Substitutions in a minibinder against the PTS system fructose IIA component of Clostridium celatum

Target sequence: MVGFIITGHGNFASGLYSACKMLIGERENIEVVDYIDSEKVYDLDKKISSAISNLYGKCEKIIIFCDMINGSPFKRCMVRCIREPNKFYVLTGVNVPILIESISIAENGGNCDSIIEYIKNLFPNTLVEGISKLRDEMKEYEII

Starting binder sequence: GLSLADKLTLELMKIAEEEGLGDTKEYQENKVAYLKTLAPYMKVADSGEATEEEVEAEYKIHKKDLDDEVEVVALPVLDYLYGAGN

This is the structural model for those sequences.
Amino acid sequence: MVGFIITGHGNFASGLYSACKMLIGERENIEVVDYIDSEKVYDLDKKISSAISNLYGKCEKIIIFCDMINGSPFKRCMVRCIREPNKFYVLTGVNVPILIESISIAENGGNCDSIIEYIKNLFPNTLVEGISKLRDEMKEYEII
Amino acid sequence: GLSLADKLTLELMKIAEEEGLGDTKEYQENKVAYLKTLAPYMKVADSGEATEEEVEAEYKIHKKDLDDEVEVVALPVLDYLYGAGN
Repeated sequence: MVGFIITGHGNFASGLYSACKMLIGERENIEVVDYIDSEKVYDLDKKISSAISNLYGKCEKIIIFCDMINGSPFKRCMVRCIREPNKFYVLTGVNVPILIESISIAENGGNCDSIIEYIKNLFPNTLVEGISKLRDEMKEYEII
Repeated sequence: GLSLADKLTLELMKIAEEEGLGDTKEYQENKVAYLKTLAPYMKVADSGEATEEEVEAEYKIHKKDLDDEVEVVALPVLDYLYGAGN
């Protein structure tokens, strides 16, 4: 089974998962770690360790989604990944469709390599400027 | 041979030294400690006389020290590659 941890500054992780829960429901293999303004890196580390502990025994692999590469959530997760590179995968660039598709692929028996490959290809398509998208569709249906 | 974790650690140490990031006392002490901790483990792993279970047991004896040492040597490179932000 693949486990997931979402972590980031403020309510990034809890906010992202709240949207995920609304769309697909709750999961027992998903942990959320918020890095709150009043906390020190030590407090964040303890929460990351606790989240890992909840998943470690029941998940063969754990994918950790971080809000950004330039911050403590990413660095503290990367330290763990370096220690156990066959257990942990640490990524950024997560949003609602990326998270949902990762969970879906895992639930359908996909491994971490296939999840990461798929979402790398999906990611550019998750950023849409609406009018430009509309104009592109209108051109496709024109005779020219 | 060396585990993927140890290969990554040694590569990070190489990057740190090439970029001048390893000049602190703390870094150098943990590098030496890591190599001293790794040597007995590698000797068991490479002996040809030990089972995979025996190698794993030896690793577990040293795991905490290795984890602590790797953290110290890795952080300067992580800050260099990904930024020192909090």

The site centers on the target helix running from Ser72 to Arg83 and its flanking loops. This helix presents both nonpolar side chains (Phe74, Met78, Val79, Ile82) and basic ones (Lys75, Arg76, Arg83). The 86-residue binder lays its third helix along this surface, while its first helix meets target Ile82 and Pro85 and its C-terminal tail reaches target His9, Tyr35, Asn70 and Ser72.

All structures and effects on binding described here come from computation, not experiment. Each trial is compared with the working design, the best one so far. Substitutions always refer to the binder.

Trial 1. G85L, in the tail, sharply reduces predicted binding. The backbone of binder Gly85 hydrogen-bonds to target Asn70 and Lys75, whereas the leucine variant cannot be placed reliably on the target. Glycine probably allows a close approach or a backbone bend that a larger residue cannot match.

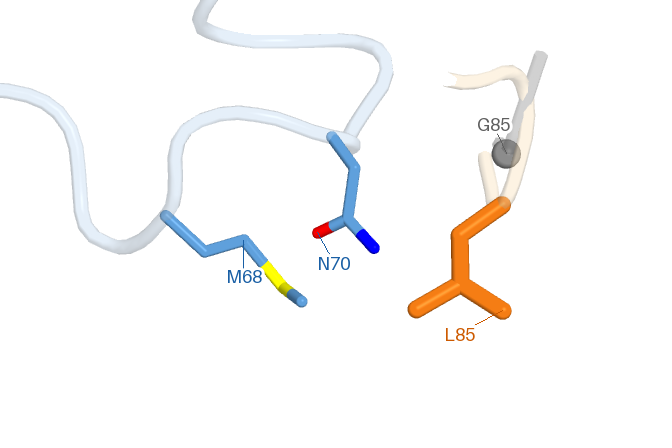
G85L near target Met68 and Asn70, with the old side chain in gray, the new one in orange and target residues in blue. Dashes in these pictures mark polar contacts in a single prediction; the text follows the consensus of the predictions, so the two can differ.

Trial 2. With D6P in the first helix and Y59K in the third, the modelled interface improves. Neither new residue holds a contact with the target, and binder Tyr59 had only grazed target Arg83. Elsewhere, binder Leu8 meets target Ile82 and binder Leu75 meets target Lys75, while binder Gly85 loses its bond to that lysine. The effect appears indirect, and both substitutions enter the working design.

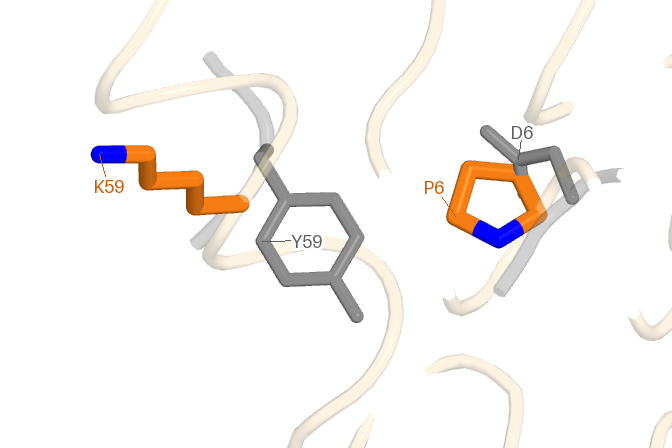
Y59K and D6P, with the old binder overlaid on the new pose and no target residue near enough to draw.

Trial 3. L12H in the first helix and G83A in the tail together make predicted affinity fall steeply. Binder Leu12 rests against target Ile82 and binder Gly83 lightly touches target Asn70, but the variant has no dependable bound arrangement. A polar histidine may suit the isoleucine poorly, or the added methyl group may hinder the tail.

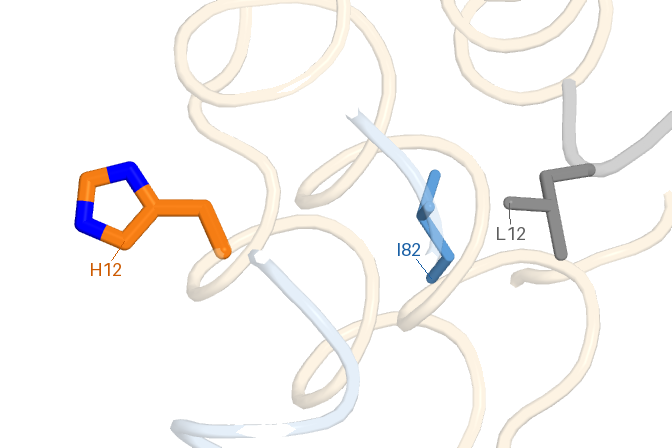
L12H beside target Ile82, with the variant overlaid on the earlier pose.

Trial 4. When L12V is paired with E71R in the third helix, computed binding goes far down. Binder Glu71 forms salt bridges with target Arg76 and Arg83 and lies against target Val79. Arginine would put a positive charge among those arginines, and the shorter valine might not reach target Ile82. The variant's placement is too uncertain to check either idea.

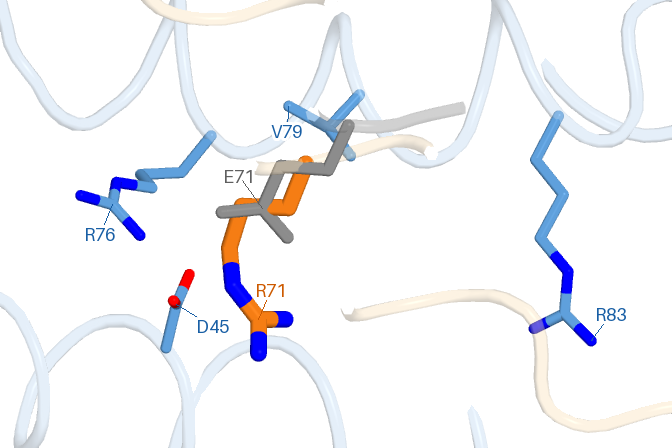
E71R with target Asp45, Arg76, Val79 and Arg83.

Trial 5. L12F and E71D cause the modelled interface to deteriorate severely. Again, no reliable complex emerges. Phenylalanine keeps the nonpolar character but adds bulk beside target Ile82, and aspartate keeps the charge but has less reach toward the target arginines. Size may therefore matter at one or both positions.

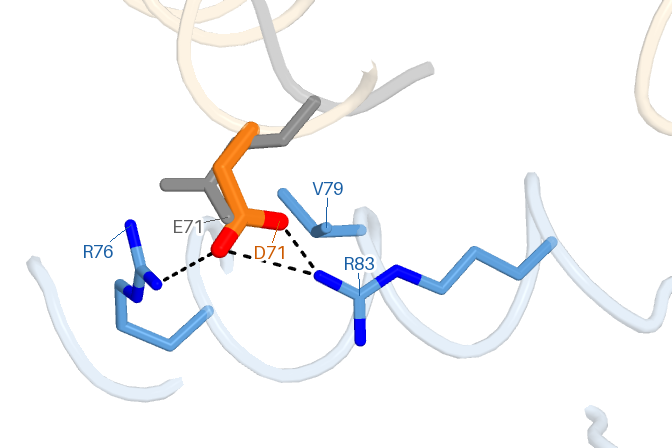
E71D with target Arg76, Val79 and Arg83.

Trial 6. K59Y restores the original third-helix residue, and predicted affinity rises. The tyrosine only brushes target Arg83, but its neighbors readjust. Binder Ala5 meets Arg83, binder Val70 meets target Ile82, and the backbone of binder Gly83 bonds to target Lys75, while the new contacts of trial 2 lapse. This becomes the working design. It differs from the start only by D6P, so the proline accounts for the net gain so far, perhaps by shaping the start of the first helix.

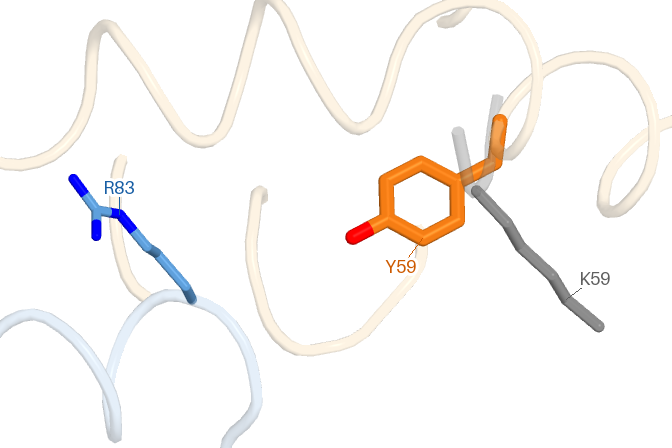
K59Y near target Arg83, with the old binder overlaid on the new pose.

Trial 7. Y82Q and G83Q, where the third helix gives way to the tail, greatly reduce predicted binding. Binder Tyr82 lies against target Ile69 and Phe74. Its replacement hydrogen-bonds to the backbone of target Ile69 and Gly71 but leaves Phe74. Binder Gln83 loses the glycine's bond to target Lys75, and the rest of the tail gives up bonds to target Asn70, Lys75 and His9. The new polar contacts apparently cannot offset the lost aromatic contact and loosened tail.

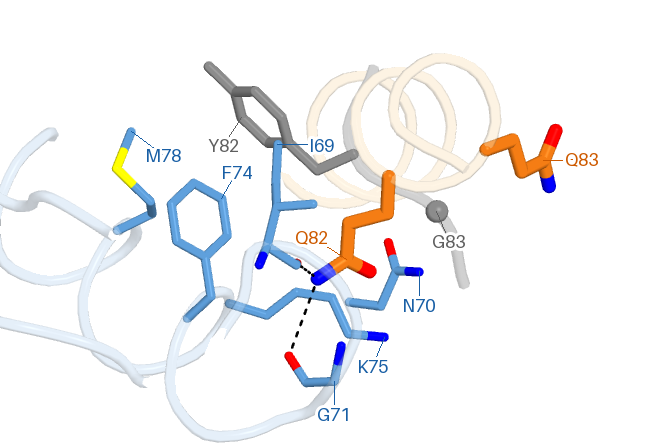
Y82Q and G83Q with target Ile69, Asn70, Gly71, Phe74, Lys75 and Met78.

Trial 8. Combining E71N with N86Q, at the C-terminus, sends computed binding sharply down. Neutral binder Asn71 hydrogen-bonds to target Arg83 but lacks the glutamate's salt bridge to target Arg76 and its contact with Val79. Binder Gln86 retains the backbone bonds to target His9 and Ser72 but loses the asparagine's side-chain bond to Ser72. Either loss could contribute.

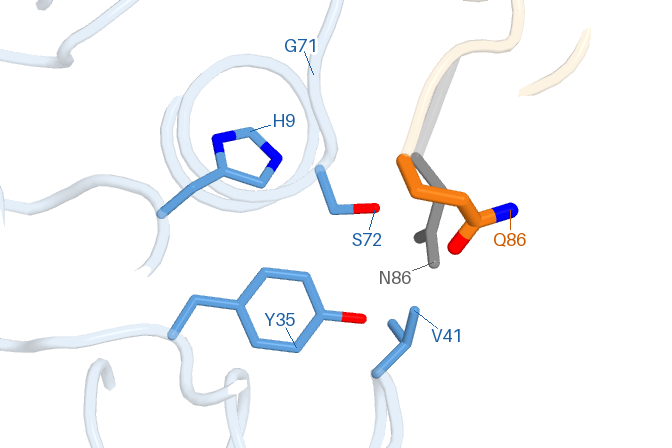
N86Q with target His9, Tyr35, Val41, Gly71 and Ser72.

Trial 9. After L12K and Y59K, predicted affinity falls a long way. The variant finds no trustworthy position on the target. Because it is simply the trial 2 design plus L12K, the loss of a defined complex traces to binder Lys12. A charged side chain is probably a poor substitute for leucine against target Ile82.

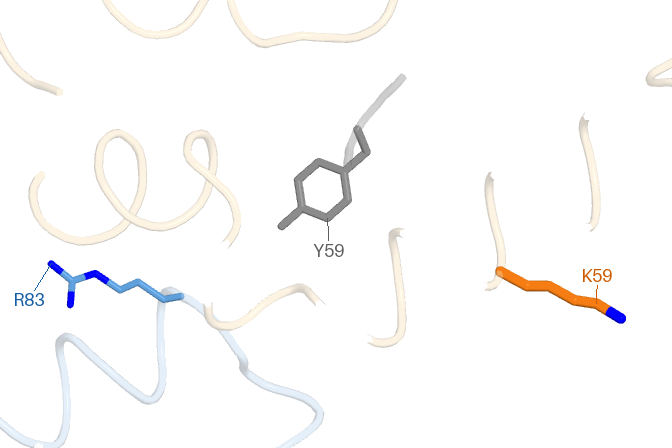
Y59K near target Arg83, with the variant overlaid on the earlier pose.

Trial 10. L75K, in the third helix, makes the modelled interface deteriorate markedly. Binder Leu75 only skims target Arg76 and Val79, and the lysine makes no lasting contact. Binder Glu71 also loses touch with target Val79, binder Leu78 with target Met78, and binder Gly85 with target Asn70. Repulsion from the basic target helix is a plausible cause, suggesting that even a lightly touching position can constrain charge.

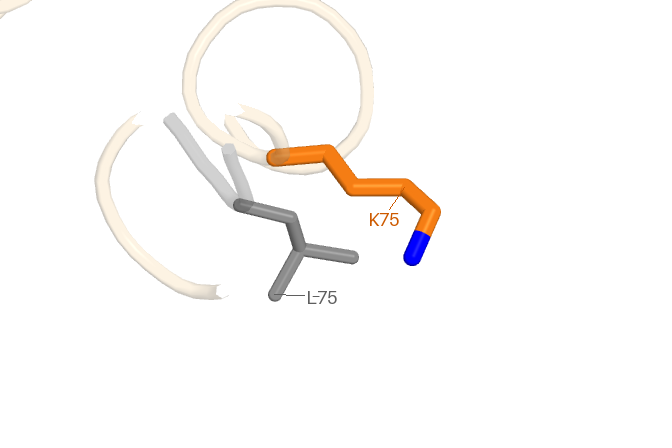
L75K, with the old binder overlaid on the new pose and no target residue near enough to draw.

Trial 11. With K63P in the third helix and G85N in the tail, predicted binding is heavily reduced. Binder Lys63 sits at the edge of target Arg83 and Glu84, and binder Gly85 bonds to target Asn70 and Lys75. The variant's binding mode is unresolved. A proline within the helix could distort it, and asparagine may disturb the tail as leucine seems to in trial 1.

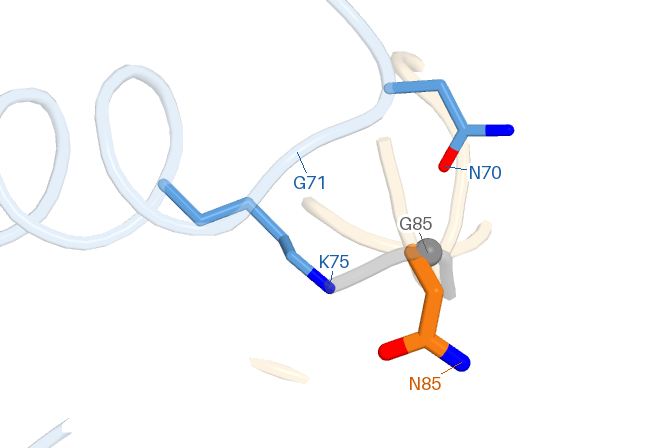
G85N with target Asn70, Gly71 and Lys75, the variant overlaid on the earlier pose.

Trial 12. A5G in the first helix and V70H in the third lower predicted affinity substantially. Glycine weakens the alanine's contact with target Arg83 and Pro85. Histidine keeps the valine's contacts with target Ile82 and Arg83 and adds a hydrogen bond to the backbone of target Val79. However, binder Leu78 leaves target Met78 and binder Gly85 loses its bond to target Asn70. The changed side-chain volumes may shift how the binder sits.

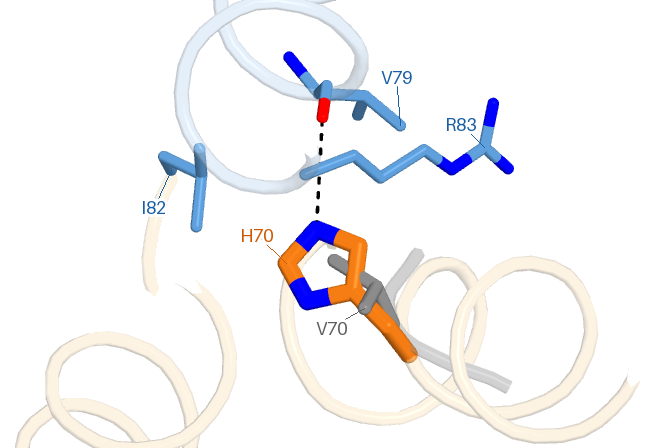
V70H with target Val79, Ile82 and Arg83.

Trial 13. T51S, in a loop away from the target, and Y82F raise computed binding. Binder Phe82 keeps the tyrosine's contacts with target Ile69 and Phe74, and binder Lys63 now rests against target Glu84. Removing the hydroxyl may suit this nonpolar patch, although the serine's share cannot be separated. Both substitutions join the working design.

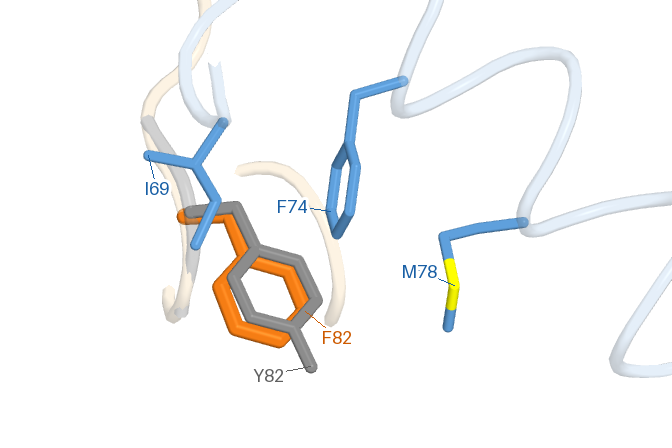
Y82F with target Ile69, Phe74 and Met78.

Trial 14. F82Y together with G83Q makes the modelled interface deteriorate greatly. The ring still meets target Ile69 and Phe74, but binder Gln83 loses the backbone bond to target Lys75, and binder Gly85 loses its bonds to target Asn70 and Lys75. Tyrosine was compatible with these bonds earlier, and trial 7 shows similar losses, so Gln83 is the likelier cause.

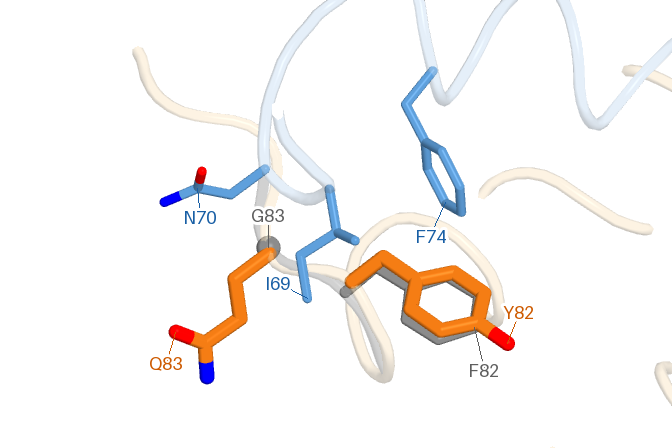
F82Y and G83Q with target Ile69, Asn70 and Phe74.

Trial 15. M13I in the first helix and I61K in the third leave predicted binding essentially unchanged. Neither position engages the target before or after. Binder Lys63 and Leu78 lose contact with target Glu84 and Met78, respectively, at no clear cost. The working design stays as it is.

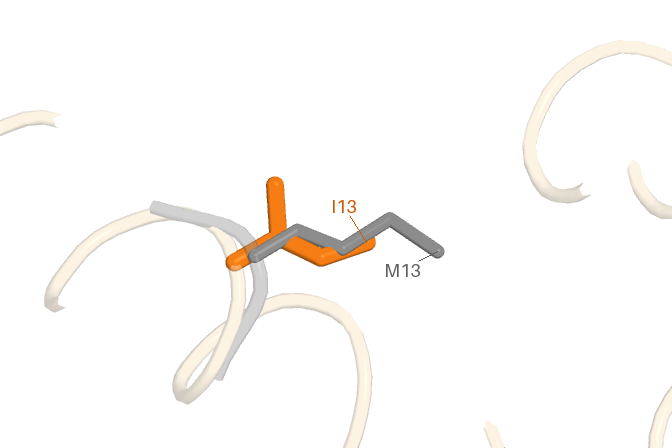
M13I, with no target residue near enough to draw.

Trial 16. With T37P in the second helix and K60Q in the third, predicted affinity falls. Both positions remain clear of the target, yet binder Ala5 loses target Arg83 and binder Gly83 loses its bond to target Lys75. The contacts do not reveal why, though proline may perturb the supporting helix.

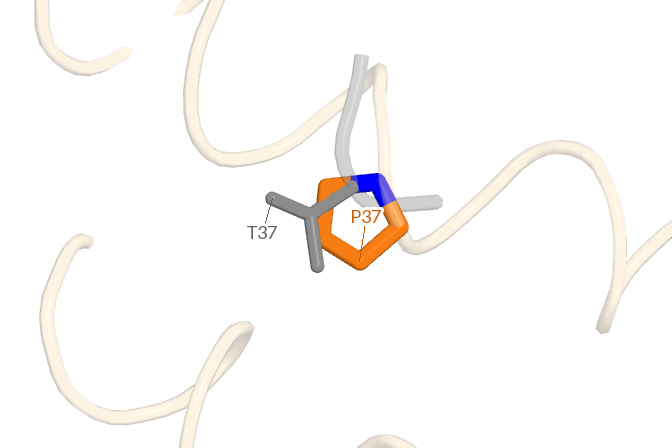
T37P, with no target residue near enough to draw.

Trial 17. A74E and F82H, both in the third helix, drive computed binding far down. Binder Ala74 just reaches target Ile82 and binder Phe82 covers target Ile69 and Phe74, while the variant cannot be positioned with confidence. Both substitutions bring polar groups to nonpolar surfaces, so either could be responsible.

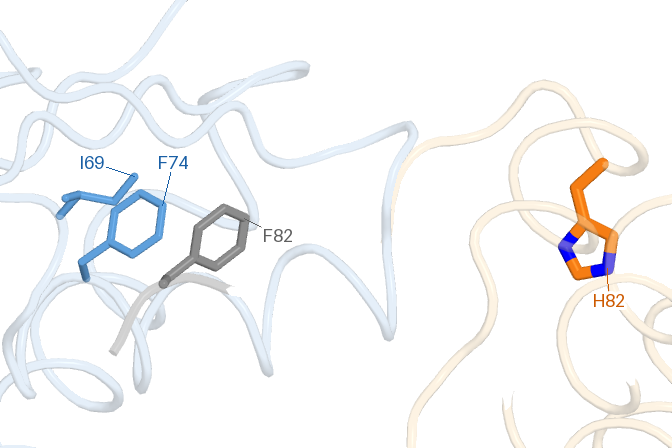
F82H with target Ile69 and Phe74, the variant overlaid on the earlier pose.

The best design overall is that of trial 13, carrying D6P, T51S and Y82F. Its modelled interface is confidently placed, and its predicted binding is much improved over the start.

Final binder sequence: GLSLAPKLTLELMKIAEEEGLGDTKEYQENKVAYLKTLAPYMKVADSGEASEEEVEAEYKIHKKDLDDEVEVVALPVLDYLFGAGN

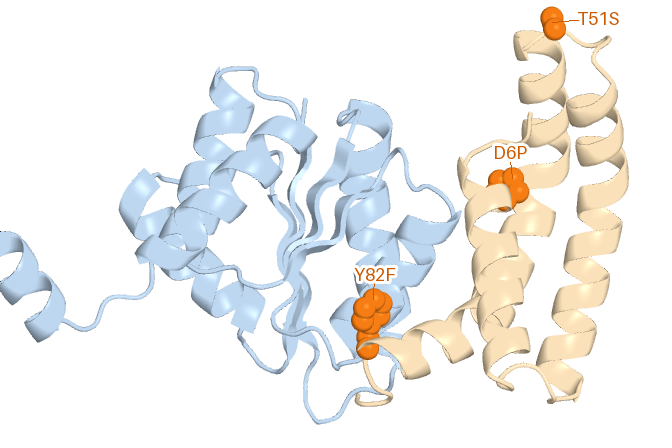
The final complex, with the target in pale blue, the binder in pale orange and side chains that differ from the start as orange spheres.

The predictions favor a binder that covers this target's nonpolar surface and complements its positive charge. Binder Leu8, Leu12, Val70 and Leu78 gather around target Ile82, and binder Leu4 and Ala5 meet target Pro85. Leucine is preferred at binder position 12, where every variant with a smaller, larger or polar residue fares much worse, though each includes a second substitution. Binder position 82 favors a largely nonpolar aromatic ring against target Ile69 and Phe74, with phenylalanine in the best design. Binder Glu71 and Asp79 supply acidic partners for target Arg76 and Lys75, although Asp79 is never varied and Glu71 never alone.

In the tail, the predictions favor glycine at binder positions 83 and 85, whose backbones bond to target Lys75 and, for Gly85, Asn70. They also favor keeping binder Asn86 against target Ser72 and His9, and Pro6 near the start of the first helix. Changes to avoid are side chains in place of the tail glycines, positive charge facing the basic target helix, polar groups against the nonpolar patches and, more tentatively, proline in the middle of a helix.